The target was the ribonuclease VapC: MTRVCLDTSAYSNYRRGQPAVVDEIDRADWIGVPCVVLGEIWAGFMAGRRAERNVAELEEFLVDPVVEVLPIDREVARIYGEIVTDLRHKGRRLPTNDIWIAAAAARAGASVLTFDAHFLEVDRVGAHVLAP

The starting antibody Fv, numbered sequentially along each chain, was: VH: QVQLVQSGGGLVKPGGSLRLSCAASGFRIGRRRVSWIRQAPGKGLEWVSDIRGIRGVIEYADFVKGRLTISRDNVKNSMYLHMNSLRVEDTAVYYCARFHNIATVWGQGTLVTVSA VL: EIVMTQSPGTLSLSPGETATLSCRASQMLDDDYLAWYQQRRGQAPRLLIYGASDRSTDTPDRFRGSGSGTDFILTISRLEPEDFAVYYCQYDDGPAITFGQGTKLEIK

Predicted starting complex, target first:
């Protein structure tokens, strides 16, 4: 059973039709979308010319039964703290939102599907890093 | 392996009917945008119709005018083009394609010839 | 309605040369929805370029997409015999999909 959480890069490339991520999403049995990722996607829509189309495409994606929006709850926050601590011990830094994404994926028992190699720094969660 | 395998087609007289089939493997056809695209002999590619996503929203090109009807069977993982009142200008190779803003997978094409 | 005009209609070149194919849109496009396809004789089209400039997995690096807005270019460097085919640009406008009329790249 393949369980993946998307980061913003994965969704953006999926929307563009990038073949590798499209195939990965088509094969997944469960897809998690952390609420932080939704925030980043929405912010990107406000910068673009086709906000109405982009919103409709996102809404169609979210109604898929295998897609679940992942909230930040107390358990995700605890895992966030563990990841921050582990990264600090390793002398590594990630953007704050990437740490929240990794925590949500770990909470959900899923790997992170991404184009960003930063996620390989996070030991607590698996990452499937796709090549552009 | 992601594939679209087409069947149907052939020679019909003007006013006739055909049903084209497109069977998907390696993905769930009911969760994707799948399209019919045609190419008249010696001409370019022309979008005909598609059916989209879980809700099965259907769109047609303006020239279709109800003569060509798309449908999908999620149990058989297949899409169909029901062609009625065919005209000579409908003569073309018909492709099915999985669309996600771009055609990521193409079927092999099916020739439809409409001639008296 | 968006109209995609490709030029030239036919381009005659020899292997080893560089081909430059143009696609012009009747209005501003979102680059994310612009693609290029190759169609060899007797075959279905195949995706070469998506998002105006990104190569598909199986696309050799001699294929390069560029341009934005209303003007898009496909450049094919160091032409190989298998590159002599028809090339289409395509745009997904949401409800409708539009193709250019094609550019035939033929051996001189």
């Amino acid at each position: 059973m393949t369980r993946v959480c998307l980061d913003t890069s994965a969704y953006s490339n999926y929307r563009r039709g990038q073949p590798a991520v499209v195939d990965e999403i088509d094969r997944a049995d469960w897809i998690g979308v952390p609420c932080v990722v939704l925030g980043e996607i929405w912010a990107g829509f406000m910068a673009g010319r086709r906000a109405e189309r982009n919103v409709a495409e996102l809404e169609e994606f979210l109604v898929d039964p295998v897609v679940e929006v992942l909230p930040i709850d107390r358990e995700v926050a605890r895992i966030y703290g563990e990841i921050v601590t582990d990264l600090r011990h390793k002398g590594r830094r990630l953007p704050t939102n990437d740490i929240w994404i990794a925590a949500a994926a770990a909470r959900a028992g899923a790997s992170v599907l991404t184009f960003d190699a930063h996620f390989l720094e996070v030991d607590r969660v698996g990452a499937h890093v796709l090549a552009p | 392996q992601v594939q679209l395998v087409q069947s149907g087609g052939g020679l019909v007289k003007p006013g006739g009917s055909l049903r084209l089939s497109c069977a998907a493997s390696g993905f769930r056809i009911g969760r994707r945008r799948v399209s019919w695209i045609r190419q008249a002999p010696g001409k370019g590619l022309e979008w005909v119709s598609d059916i989209r996503g879980i809700r099965g929203v259907i769109e047609y090109a303006d020239f279709v005018k109800g003569r060509l009807t798309i449908s999908r069977d999620n149990v058989k993982n297949s899409m169909y083009l029901h062609m009625n009142s065919l005209r000579v200008e409908d003569t073309a190779v018909y492709y099915c394609a999985r669309f996600h803003n771009i055609a990521t997978v193409w079927g092999q094409g099916t020739l439809v010839t409409v001639s008296a | 309605e968006i109209v995609m005009t490709q030029s030239p209609g036919t381009l005659s070149l020899s292997p080893g040369e560089t081909a430059t194919l143009s696609c012009r849109a009747s209005q501003m496009l979102d680059d994310d929805y612009l693609a290029w396809y190759q169609q060899r004789r007797g075959q279905a089209p195949r995706l070469l370029i998506y998002g105006a400039s990104d190569r598909s997995t199986d696309t050799p690096d001699r294929f390069r997409g560029s341009g934005s807005g209303t003007d898009f270019i496909l450049t094919i460097s160091r032409l190989e015999p298998e590159d002599f085919a028809v090339y289409y640009c395509q745009y997904d406008d949401g409800p409708a999909i539009t193709f250019g009329q094609g550019t035939k790249l033929e051996i001189k």

All structures and binding effects described here were computed, and none was measured.

Step 1 combined VH Ile102Met and Ala103Asn in CDR-H3 with VL Gly94Phe in CDR-L3. In their presence, predicted binding appeared enhanced, and this design became the reference. VH Ile102 had rested against the target's Gly17. The longer, flexible methionine also reached Gln18 and Pro19, and its backbone hydrogen-bonded to that of Arg16. VH Asn103 added a contact with Gly17, while VL Phe94 lay against the target's Arg53, which glycine had only grazed. The added packing probably outweighed contacts lost by CDR-H1, though no single mutation could take the credit.

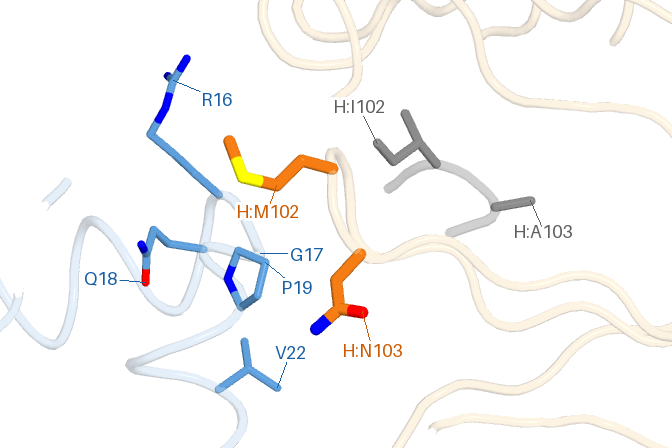
VH Ile102Met and Ala103Asn near the target's Arg16 to Pro19, with the old binder laid onto the new pose, old side chains in gray, new ones in orange and target residues in blue. Dashes in these pictures mark polar contacts in a single prediction; a bond that most other predictions lack is treated as absent in the text.

Step 2 made VH Arg31Lys and Arg33Glu in CDR-H1 and His100Val in CDR-H3. These rendered the binder far less potent in the prediction, and were dropped. VH Arg31 had formed a salt bridge with the target's Asp64, and VH His100 had hydrogen-bonded to the Tyr14 backbone, which a valine side chain cannot do. VH Arg33 had sat near the like charge of the target's Arg53, so glutamate might have seemed a natural fit. The mutant could not be placed reliably on the target, leaving the cause unresolved.

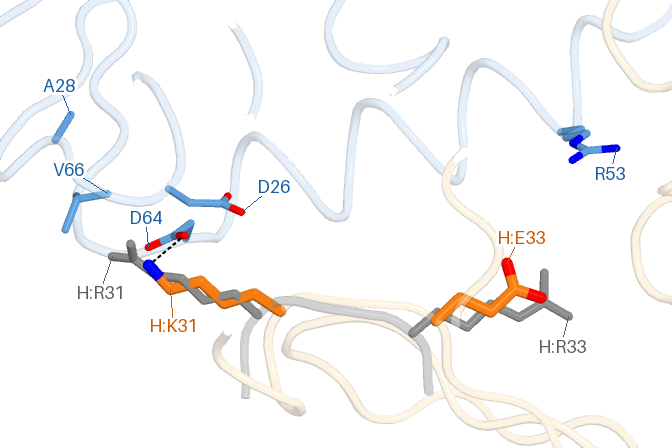
VH Arg31Lys and Arg33Glu, shown with the target's Asp26, Arg53 and Asp64.

When step 3 put VH Arg55Ser (CDR-H2) and His100Met into the reference, predicted affinity fell, and the pair was set aside. VH Ser55 traded arginine's contact with the target's Val63 for hydrogen bonds to Glu60. VH Met100 packed against Tyr14 and Val22 but lacked histidine's bond to the Tyr14 backbone. Farther away, VL Tyr33 lost its hydrogen bond to the target's Arg15, and VL Asp93 its salt bridge to Arg50. The contacts did not single out a cause.

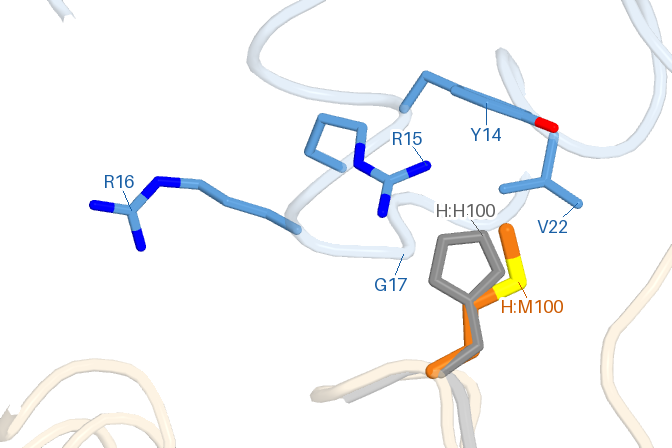
VH His100Met beside the target's Tyr14, Gly17 and Val22.

Step 4 tested VH Ile54Trp in CDR-H2. In its presence, predicted binding appeared essentially unaffected, so isoleucine stayed. Both side chains lay against the target's Asp64 and Pro65, and VH Arg31 picked up a hydrogen bond to the Ile25 backbone. The site apparently had room for a large ring but little more to offer it.

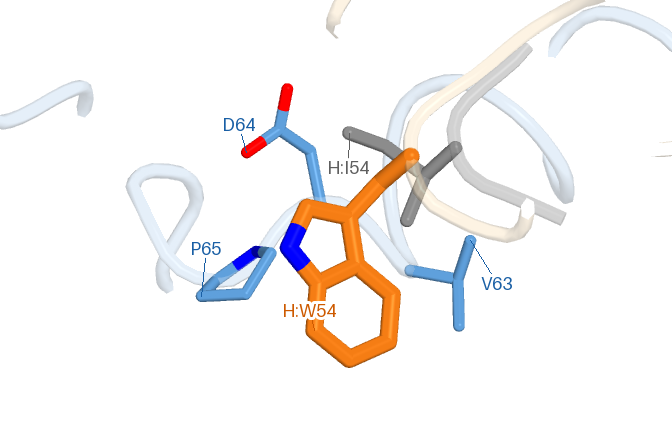
VH Ile54Trp next to the target's Val63, Asp64 and Pro65.

Step 5 brought together VH Ile54Leu and VL Tyr33Glu, Tyr50Gly and Asp92Gly. They rendered the binder much less potent in the model, and none was kept. In CDR-L3, VL Asp92 had held the target's Arg53 through a salt bridge and a backbone hydrogen bond, and glycine did neither. VL Glu33, in CDR-L1, made its own bridge to Arg53 but gave up tyrosine's hydrogen bonds to Arg15 and Asn54. VH Leu54 lost touch with Pro65, and the framework change at VL 50 removed a faint contact with Arg16. The new bridge seemingly could not repay these losses.

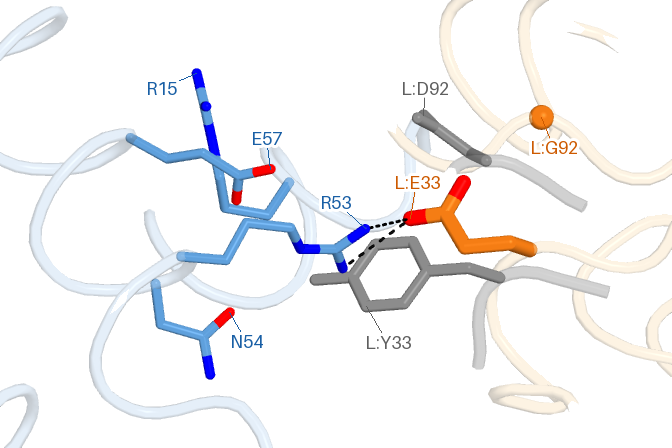
VL Tyr33Glu and Asp92Gly with the target's Arg15, Arg53 and Asn54.

When step 6 put VL Asp93Gln into CDR-L3, predicted affinity held, and the reference stood. The aspartate had paired with the target's Arg50, whereas neutral glutamine found no lasting partner. That salt bridge was apparently dispensable, perhaps because water competes well for charges on a flexible loop.

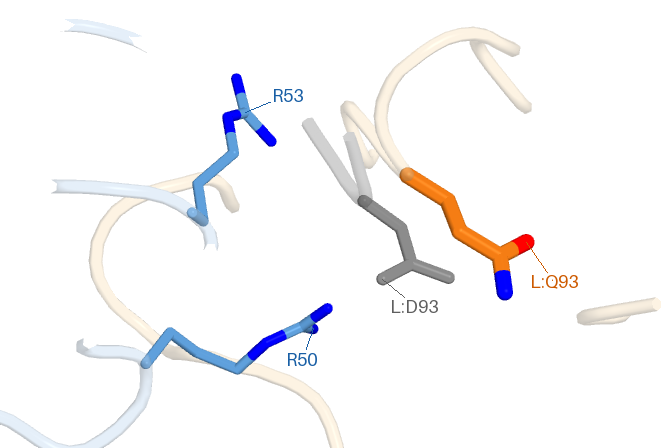
VL Asp93Gln near the target's Arg50 and Arg53.

Step 7 introduced VH Arg31Ser with VL Tyr50Glu, Tyr91Ile and Phe94Tyr. In their presence, predicted binding appeared greatly diminished, and they were discarded. The short, uncharged VH Ser31 lost the salt bridge to the target's Asp64, although VH Arg28 took up that partner. VL Ile91 could not reproduce tyrosine's hydrogen bond to the target's Arg50, while the contacts at VL 50 and 94 changed little. As in step 2, removing VH Arg31 accompanied a large drop, which implicated it without isolating it.

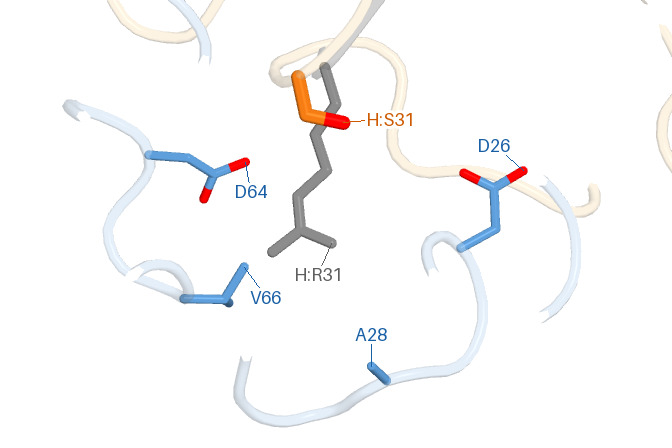
VH Arg31Ser with the target's Asp26, Ala28 and Asp64.

Step 8 made VH Arg32Gln, Arg55Thr, His100Met and Asn101Ile. Together they rendered the binder more potent in the prediction, giving a new reference. VH Gln32 surrendered a salt bridge to the target's Asp26, but VH Arg28 now packed against that residue and hydrogen-bonded to it. VH Thr55 left Val63 to hydrogen-bond to Glu60, as serine had, and also packed against it, plausibly helped by its extra methyl group.

In CDR-H3, VH Met100 lay against the target's Gly17 and Val22, and VH Ile101 against Arg16, both giving up hydrogen bonds to the target backbone. Nonpolar contact apparently sufficed there. Since Met100 had also been part of the setback in step 3, the gain belonged to the combination.

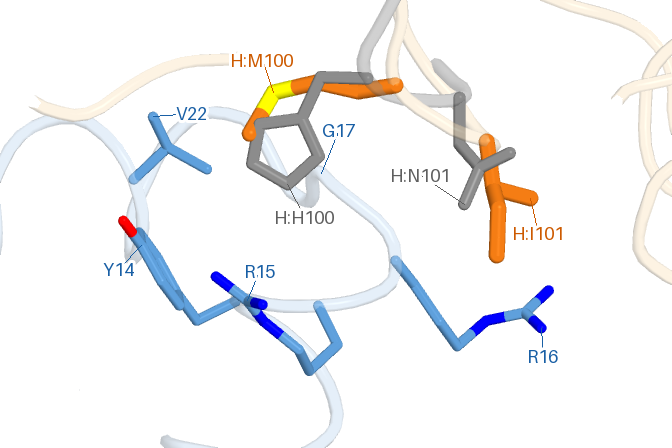
VH His100Met and Asn101Ile along the target's Tyr14 to Gly17 and Val22.

When step 9 put VL Asp32Glu into CDR-L1, computed affinity held steady, and aspartate was retained. It had only brushed the target's Arg16, while the longer glutamate formed salt bridges with Arg15 and Arg16. These brought no clear benefit, possibly because pairing charges means stripping water from them.

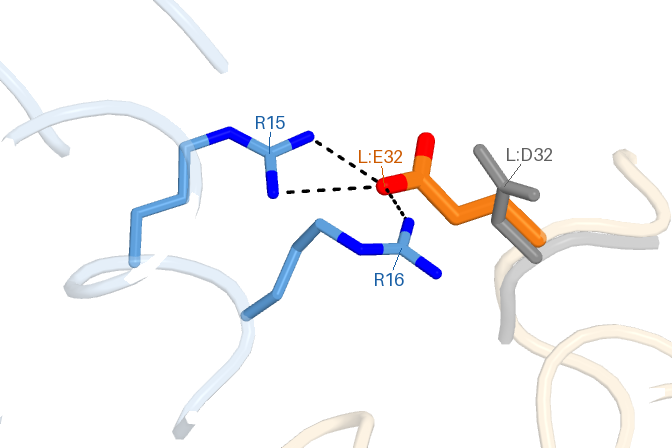
VL Asp32Glu beside the target's Arg15 and Arg16.

Step 10 combined VH Ile54Leu and Met102Leu with VL Asp32Lys. In their presence, modelled binding appeared diminished, so the reference was unchanged. VH Leu54 kept the target's Asp64 and Pro65 but lost isoleucine's contact with Val63 and its backbone hydrogen bond to Glu60. VH Leu102 preserved methionine's contacts and added Gly17. VL Lys32 merely skimmed Asn54 and brought positive charge toward an arginine-rich surface. Either that charge or the looser fit at VH 54 could have been responsible.

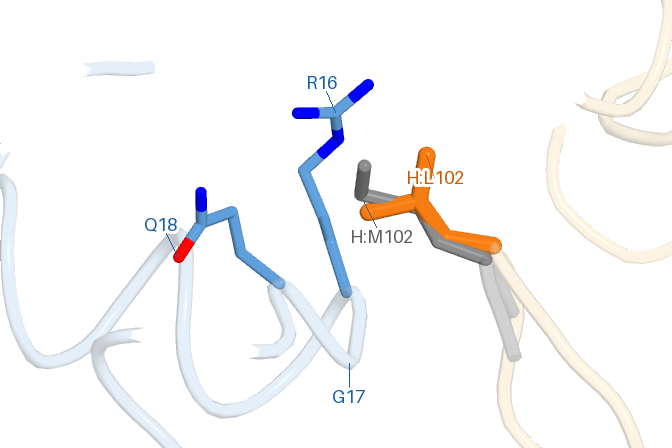
VH Met102Leu against the target's Arg16, Gly17 and Gln18.

Step 11 paired VH Gln32Val with VL Asp32Ile. This rendered the binder neither more nor less potent in the model, and was not adopted. VH Val32 lost glutamine's faint contacts with the target's Tyr14 and Val22, and VL Ile32 grazed Arg16 much as aspartate had. Neither position seemed to be contributing much.

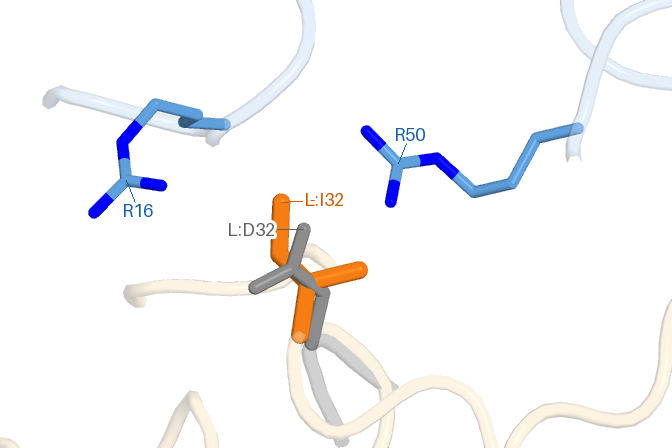
VL Asp32Ile with the target's Arg16 and Arg50.

When step 12 put VH Met100Arg and VL Asp92Gln and Phe94Tyr into the reference, predicted affinity fell sharply, and they went no further. VH Arg100 restored a hydrogen bond to the target's Tyr14 backbone, but lost Val22 and placed a positive charge near Arg15 and Arg16. VL Gln92 kept the backbone bond to the target's Arg53 without the salt bridge, and VL Tyr94 only skirted Arg53, where phenylalanine had packed. Echoing step 5, this suggested that the charge at VL 92 mattered, though it was never changed alone.

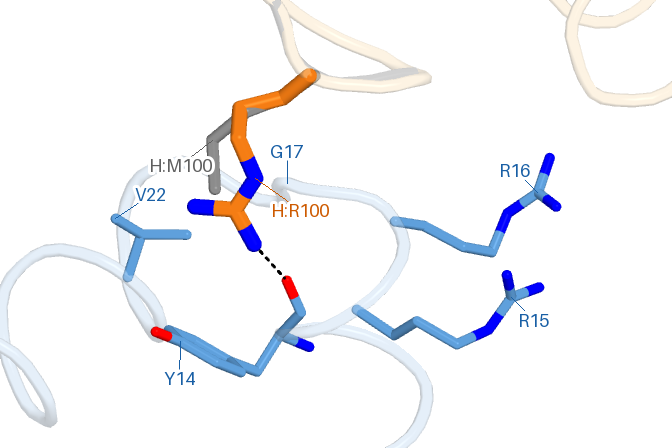
VH Met100Arg near the target's Tyr14, Arg16 and Gly17.

Step 13 tested VH Gly53Pro in CDR-H2. In its presence, predicted binding appeared enhanced, and it joined the reference. Glycine had scarcely met the target's Glu60, whereas the proline ring packed against it, and neighboring VH Arg52 now did too. Proline also restricts the backbone, so it may have steadied the loop against this helical residue.

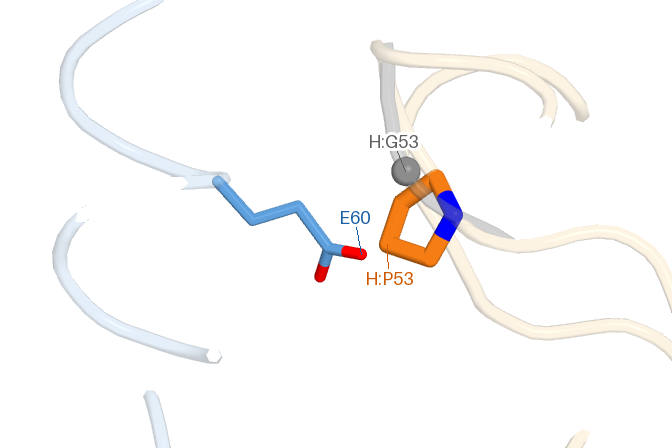
VH Gly53Pro next to the target's Glu60.

Step 14 made VH Phe99Leu in CDR-H3 and VL Pro95Lys in CDR-L3. They rendered the binder more potent in the prediction, and both were kept. Neither position had sustained contact with the target before or after. VL Phe94 gained packing against the target's Glu57, while VL Tyr91 lost its hydrogen bond to Arg50. The loops may have settled differently, but the contacts did not explain the gain.

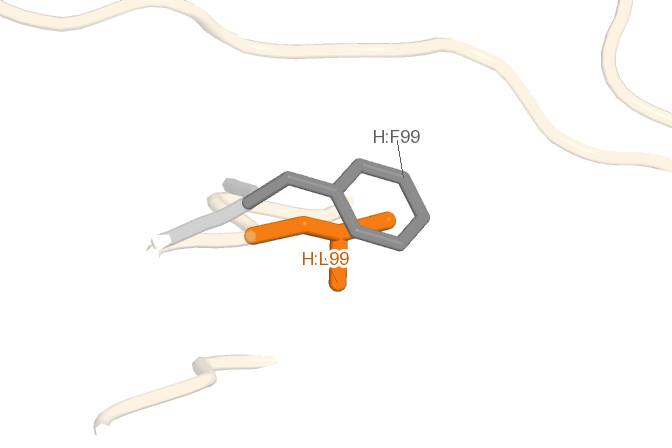
VH Phe99Leu, with no target residue close enough to be drawn.

The best design overall carried the mutations of steps 1, 8, 13 and 14. It had a confidently modelled interface and was predicted to bind far better than the start: VH: QVQLVQSGGGLVKPGGSLRLSCAASGFRIGRQRVSWIRQAPGKGLEWVSDIRPITGVIEYADFVKGRLTISRDNVKNSMYLHMNSLRVEDTAVYYCARLMIMNTVWGQGTLVTVSA VL: EIVMTQSPGTLSLSPGETATLSCRASQMLDDDYLAWYQQRRGQAPRLLIYGASDRSTDTPDRFRGSGSGTDFILTISRLEPEDFAVYYCQYDDFKAITFGQGTKLEIK

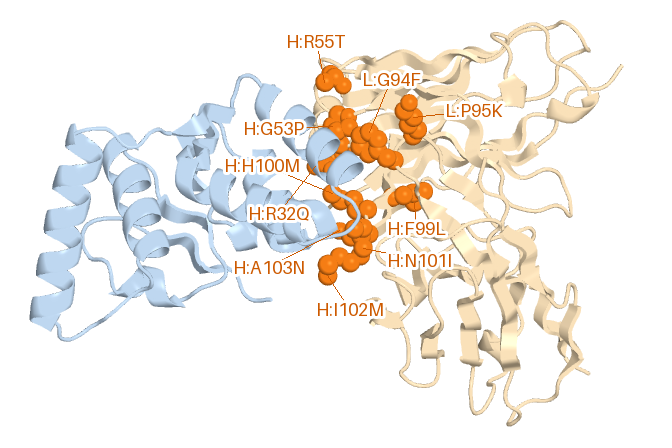
The final complex, with the target in pale blue, the binder in pale orange and side chains that differ from the start as orange spheres.

On the target's acidic side, the predictions favored arginines at VH 28 and 31, meeting Asp26 and Asp64, and at VH 52, pairing with Glu60. Proline at VH 53, also against Glu60, was the only mutation to improve the design by itself. VH 54 suited isoleucine and tolerated tryptophan, while leucine appeared only in designs that fared worse.

Over the target's Arg16 to Gln18 and Val22, the predictions favored nonpolar side chains at VH 100 to 102, namely methionine, isoleucine and methionine, with a backbone hydrogen bond to Arg16. Around the target's Arg53, they favored aspartate at VL 92, flanked by tyrosine at VL 33 and phenylalanine at VL 94.

The changes to avoid, all judged from combinations, were removing VH Arg31, neutralizing VL Asp92, switching VL 94 to tyrosine, and placing positive charge at VH 100 or VL 32. Gaining salt bridges at VL 32 or losing one at VL 93 made little difference. Overall, the predictions favored close packing around a few well-placed charges.